The starting design is a 92-residue minibinder set against uS11, a protein of the bacterial small ribosomal subunit.

Target sequence: MKSKDKVKKKQAIPSFAIVSIVAGFNNTLITIAGSDGRVICRGSTGVVGFKGARRSTPYAASIAADKVGKDAYALGVREVAVKLKGPGQGRISAVKSLRSAGLKISSITDVTPIPHNGCRPRKRRRG

Starting binder sequence: DDDEEERRRRLIEALLAILQQVLENNSAEARIVLEIQDDGRFTYTITASGLNDELLDVILEVLEVIEKIAEDPDDAEEEVFELIRRLREAFQ

Predicted structure:
Amino acid sequence: MKSKDKVKKKQAIPSFAIVSIVAGFNNTLITIAGSDGRVICRGSTGVVGFKGARRSTPYAASIAADKVGKDAYALGVREVAVKLKGPGQGRISAVKSLRSAGLKISSITDVTPIPHNGCRPRKRRRG
Amino acid sequence: DDDEEERRRRLIEALLAILQQVLENNSAEARIVLEIQDDGRFTYTITASGLNDELLDVILEVLEVIEKIAEDPDDAEEEVFELIRRLREAFQ
């Protein structure tokens, strides 16, 4: 078989991948990479069309994660280890959407500092 | 102020303790650490593997309640107690 017809050898996407979800104050970033560090697919709440403060909402995160998760599934990913980081809302919603997209989540790591002040929502709304 | 941070820490510790027990009693591996940083912040690390959908749901629910504790421990306290009770009944 010649190399042209077997370009698919670069598409030996592993069935296992590592998902990084970085939930910032203004965006949620989702990257799916192989164990070797090669990025398989990437997405964000900004890329799927949310703007301003809505980019940090749980709903926006779920939409972004659903798209990225379905893209990864279509490429052959089936099982993931998920790494959660950042204080932003919606990191949990993103995990739920990845599972709904068909990915088995066999491992989860959450390393999130609990803010003392500043980044935390207040009882009173702020303009 | 210091009393509120101590309350957050105690509530989070209680949830992490029951989460550790649930994971270990159900064939998952868990490493859970809560650390106080030099600037007074505290950080938790949850690393769990060998998960099935049921155990993942437990972790996600615990994480949701931890977010509520971080926002307002007074409002979250009843939900913490109820989650601990439910997990004990369901998994022990």

The binder's second strand and the following loop pair, backbone to backbone, with target residues Ser106 to Ile114. Its second helix lies against the target helix bearing Arg91, Ile92, Val95, Lys96 and Arg99, while its first helix reaches the target loop at His116. All structures and binding outcomes here are computed, with no experiment behind them.

## Variant 1: positions 5 and 67

Is binding impaired by E5Q and E67D? Not at all; it is predicted to be enhanced. In the binder's first helix, Gln5 still rests on target His116 and adds a hydrogen bond to the backbone of target Pro115. In the second helix, the shorter Asp67 keeps the salt bridge to target Arg91 but leaves Ile92. Either mutation could account for the gain, and both enter the working design.

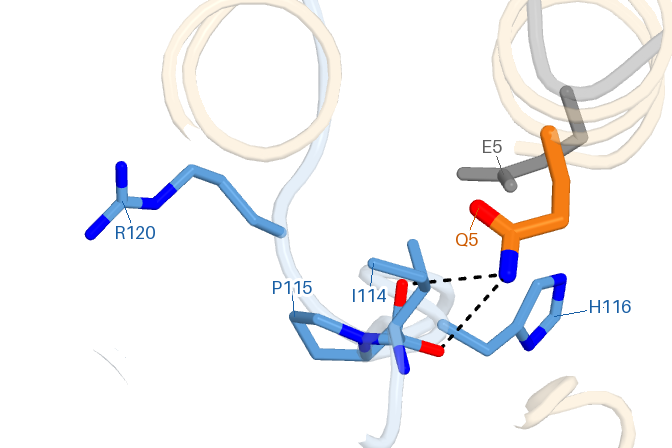
E5Q, with the old side chain gray, the new one orange, and target Ile114, Pro115, His116 and Arg120 blue. Only one of the repeated predictions is pictured each time, with dashes for its possible hydrogen bonds; the description keeps to bonds found in a majority of the models.

## Variant 2: position 42

Could F42M weaken the interaction? Unlikely; it is expected to stay similar. Like phenylalanine, methionine at this strand position makes a backbone hydrogen bond and a nonpolar contact with target Ile114, so the ring seems dispensable. The working design keeps Phe42.

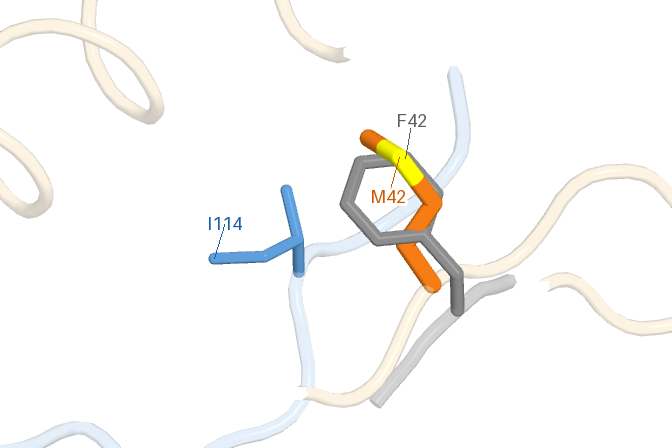
F42M beside target Ile114.

## Variant 3: position 2

Does the binder bind better with D2H? No, about the same by prediction. At the start of the first helix, Asp2 hydrogen-bonds to target His116, whereas histidine only grazes it. That bond appears to matter little, and Asp2 stays.

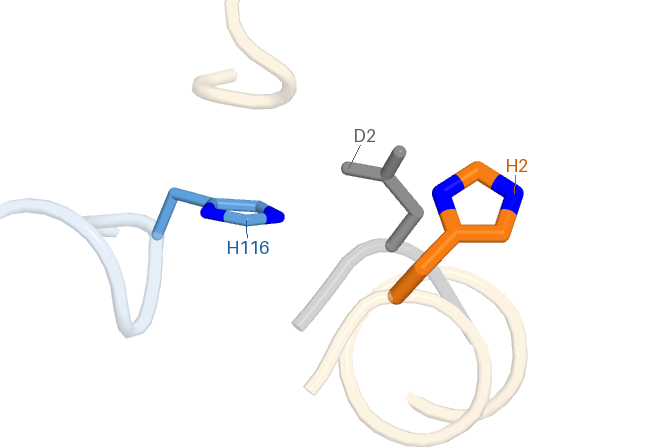
D2H beside target His116.

## Variant 4: positions 42, 48 and 60

Is binding impaired by F42V, A48N and L60Q? Yes, the predicted impairment is severe. The binder shifts, and its strand positions 42 and 48 lose their backbone pairing with target Ile114 and Ile108. Helical Leu60 covers target Ile92, Val95 and Lys96, but polar Gln60 retains only Ile92. Poorer pairing and packing probably both contribute, and the set is dropped.

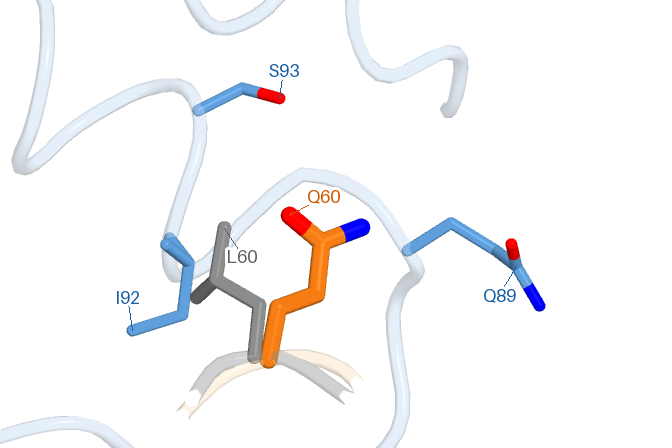
L60Q with target Gln89, Ile92 and Ser93, the old binder overlaid on the new pose.

## Variant 5: position 63

Could L63Y weaken the interaction? Yes, it is predicted to. From the binder's second helix, Leu63 touches target Ile92 and Asp110, and tyrosine also reaches Leu84 and Ile108. However, other contacts vanish, including that of binder Ala70 with target Ile114, so the larger ring may disturb the surrounding fit. Leu63 stays.

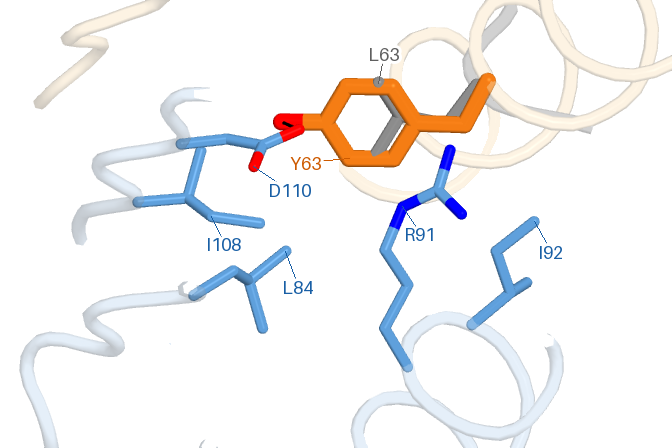
L63Y among target Leu84, Arg91, Ile92, Ile108 and Asp110.

## Variant 6: positions 12, 48 and 51

Does the binder bind better with I12V, A48K and L51F? No, far worse in the model. The binder moves, Val12 in its first helix loses target Ile114, and Lys48 in its strand loses the hydrogen bonds to target Ser107 and Ile108. In the loop, Leu51 nestles against target Ser106 to Ile108, whereas bulkier Phe51 finds no lasting contact. The effects cannot be separated, and none of the mutations is kept.

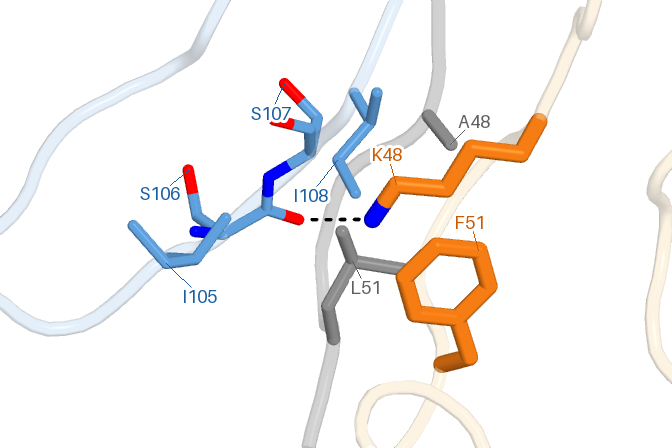
L51F and A48K with target Ile105, Ser106, Ser107 and Ile108.

## Variant 7: position 1

Is binding impaired by D1Q? No, predicted binding is preserved. The binder's first residue goes from brushing target His116 to Gly118 to making no consistent contact, so its charge seems unimportant. Asp1 stays.

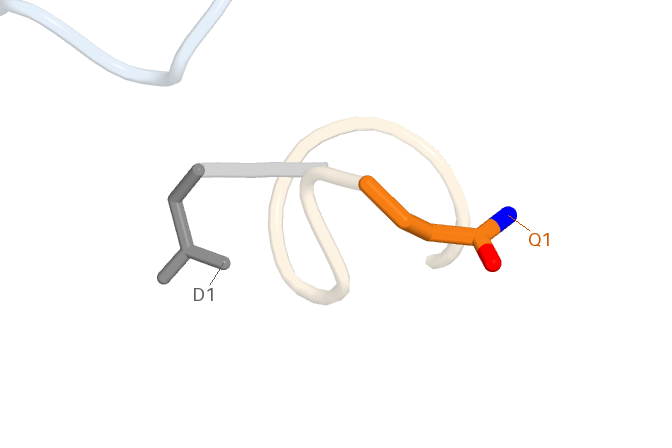
D1Q, with the old binder overlaid on the new pose and no target residue near enough to draw.

## Variant 8: position 39

Could D39A weaken the interaction? Unlikely; it is predicted to strengthen it. This binder loop residue only skims target His116 in either form, and the contacts do not explain the gain. D39A joins the working design.

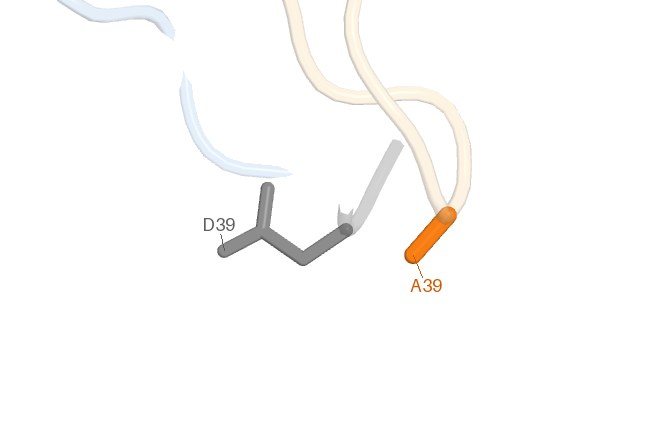
D39A, with no target residue near enough to draw.

## Variant 9: position 38

Does the binder bind better with D38E? No, computed binding is about the same. The mutation conserves the charge in the binder's first strand, and neither side chain holds a contact with the target. Asp38 stays.

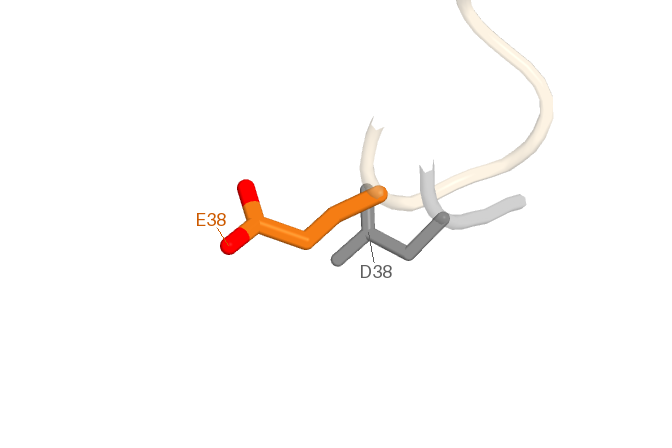
D38E, with no target residue in drawing range.

## Variant 10: positions 41, 56 and 63

Is binding impaired by R41Q, L56E and L63Q? Yes, modelled binding falls sharply. On the binder's strand, Gln41 keeps target Pro115 and adds Pro113. In the second helix, Glu56 loses target Val95 but forms a salt bridge with Arg99, and Gln63 hydrogen-bonds to target Asp110. These polar bonds plausibly fail to repay the loss of two leucines on a largely nonpolar surface, though no mutation is tested alone. All three are discarded.

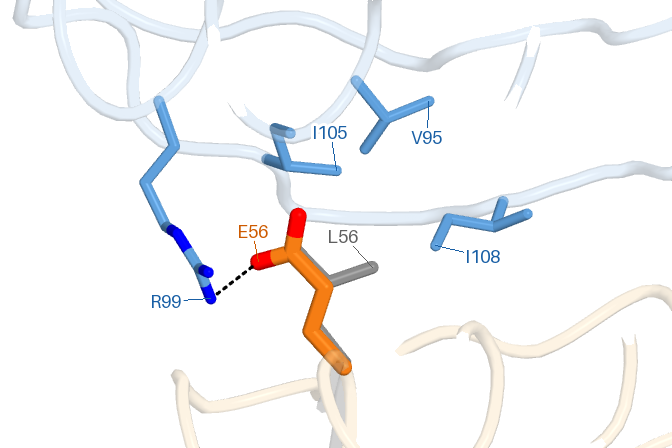
L56E with target Val95, Arg99, Ile105 and Ile108.

## Variant 11: position 64

Could E64D weaken the interaction? Unlikely; predicted strength stays similar. In the binder's second helix, Glu64 leans on target Ile92 and forms a salt bridge with Lys96. The shorter aspartate hydrogen-bonds to target Gln89 instead, apparently an even trade. Glu64 stays.

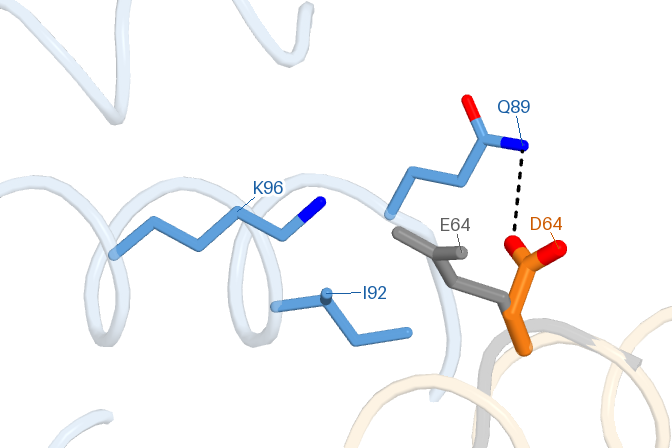
E64D with target Gln89, Ile92 and Lys96.

## Variant 12: positions 42, 44 and 56

Does the binder bind better with F42M, Y44M and L56V? Yes, better by prediction. On the strand, Met42 preserves the contacts with target Ile114. Met44 keeps the backbone pairing with target Thr112 but gives up tyrosine's packing and its hydrogen bonds to target Arg91, Asp110 and Thr112. In the helix, Val56 keeps target Ile105 and exchanges Val95 and Arg99 for Ile108.

Binder Asp67 also gains a hydrogen bond to the backbone of target Gly88. F42M alone is neutral in an earlier background, which hints that the gain involves the other mutations. All three enter the working design.

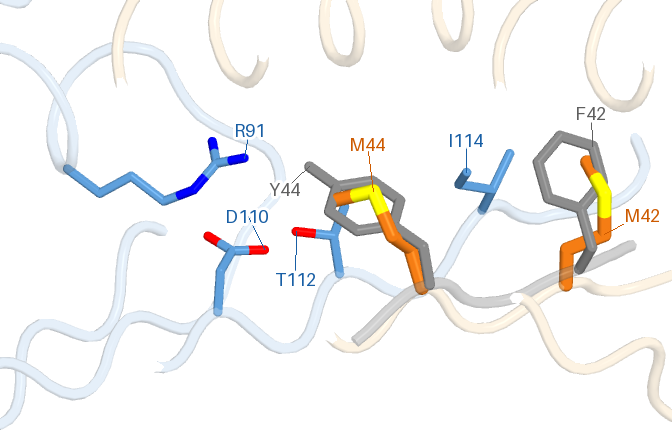
Y44M and F42M with target Arg91, Asp110, Thr112 and Ile114.

## Variant 13: position 56

Is binding impaired by V56P? Yes, predicted binding is impaired. Proline keeps target Ile105 but swaps Ile108 for Arg99, and binder Asp67 loses its bond to target Gly88. Lacking a backbone amide hydrogen, proline may also unsettle the helix. Val56 stays.

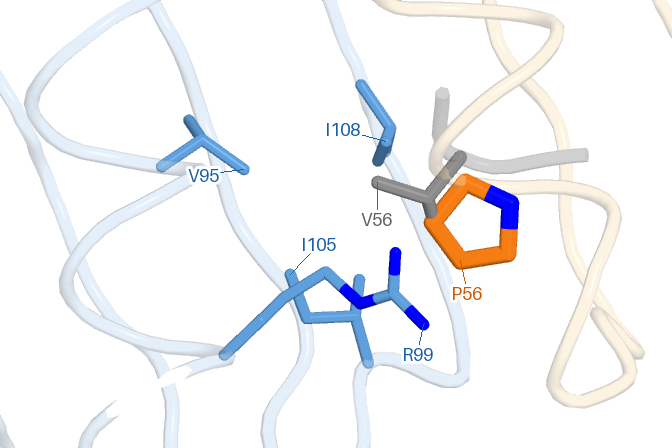
V56P with target Val95, Arg99, Ile105 and Ile108.

## Variant 14: position 64 again

Could E64D weaken the interaction in the current working design? Unlikely; it is expected to remain similar. Binder Glu64 now touches only target Ile92, and aspartate again substitutes a hydrogen bond to target Gln89. Either acid seems to fit, and Glu64 is retained.

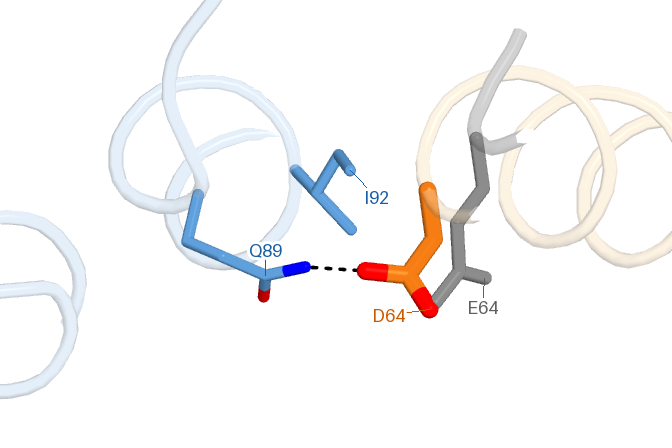
E64D with target Gln89 and Ile92.

## Variant 15: position 2 again

Does the binder bind better with D2N? No, about the same in the model. Neutral asparagine loses the hydrogen bond to target His116, further evidence that this bond is optional. Binder Asp2 remains.

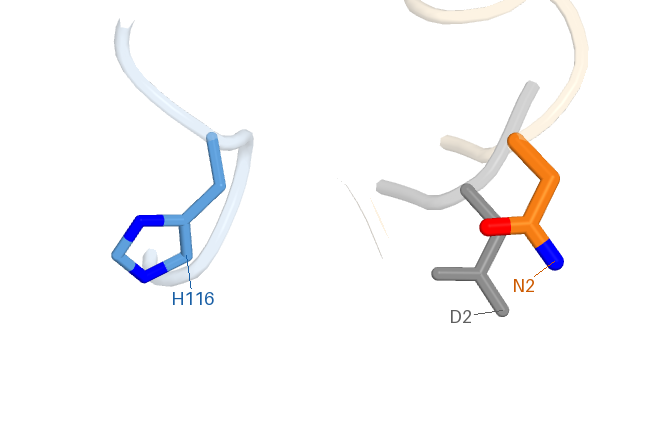
D2N near target His116.

## Variant 16: positions 51 and 60

Is binding impaired by L51I and L60Y? Yes, greatly, according to the prediction. Both binder positions keep their contacts, while Ile51 adds target Ile105 and Tyr60 hydrogen-bonds to the backbone of target Lys96. Elsewhere, binder Asp2, Gln5 and Asp67 lose hydrogen bonds. Altered branching or added bulk may strain the fit, but the local contacts do not explain so large a drop. Neither mutation is kept.

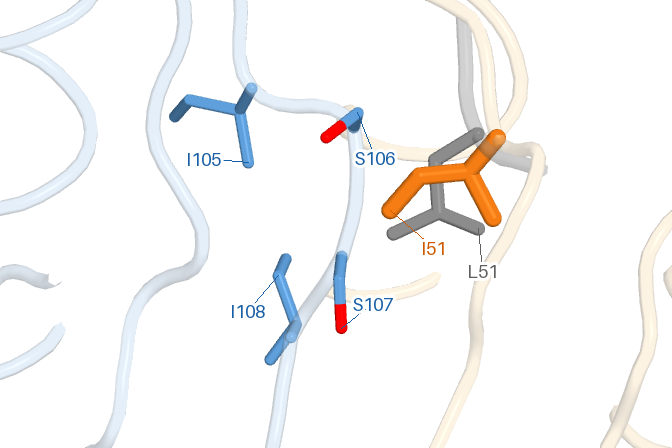
L51I with target Ile105, Ser106, Ser107 and Ile108.

## Variant 17: positions 39 and 46

Could A39F and I46Y weaken the interaction? Yes, they are predicted to weaken it greatly. In the binder's loop, Phe39 hardly reaches target His116, much like alanine. On the strand, Tyr46 keeps its backbone bond to target Asp110 and now presses against it, while binder Asp2 and Asp67 lose hydrogen bonds. Either ring might be hard to accommodate, but the cause is unclear. Both are dropped.

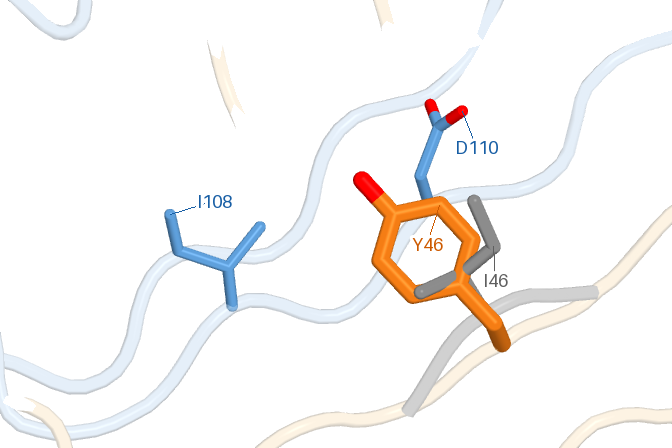
I46Y with target Ile108 and Asp110.

## The resulting design

The best design is variant 12, which carries E5Q, D39A, F42M, Y44M, L56V and E67D. It is predicted to bind far better than the start, with a confidently modelled interface.

Final binder sequence: DDDEQERRRRLIEALLAILQQVLENNSAEARIVLEIQDAGRMTMTITASGLNDELVDVILEVLEVIDKIAEDPDDAEEEVFELIRRLREAFQ

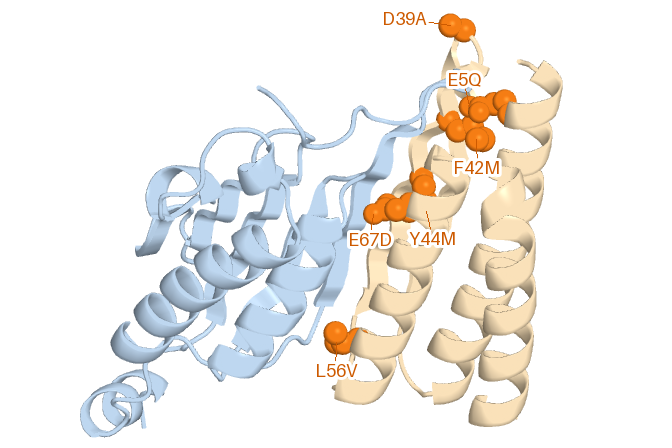
The final complex, with the target pale blue, the binder pale orange and the side chains that differ from the start as orange spheres.

## What this target wants

The predictions favor a binder whose positions 42, 44, 46, 48, 50 and 51 pair through the backbone with target Ser106 to Ile114. Methionine or phenylalanine serves at 42, and the best design has Met44, Ile46, a small Ala48 and Leu51, with Ile12 also covering target Ile114.

On the binder's second helix, they favor aliphatic side chains at 56, 59, 60 and 63, facing target Ile92, Val95, Ile105 and Ile108. Acids at binder positions 57 and 67 flank this patch and meet target Arg99 and Arg91. Alanine is preferred to aspartate at 39, and Gln5 bonds to the target loop, while binder positions 1, 2, 38 and 64 tolerate the polar swaps tried.

The predictions argue against proline at 56 and tyrosine at 63. Less certainly, because these mutations come in groups, they disfavor polar replacements for the helix's interface leucines, aromatic rings at 46, 51 or 60, and larger residues at 48. Added contacts alone do not ensure better predicted binding, and both variants that break the strand pairing fare far worse.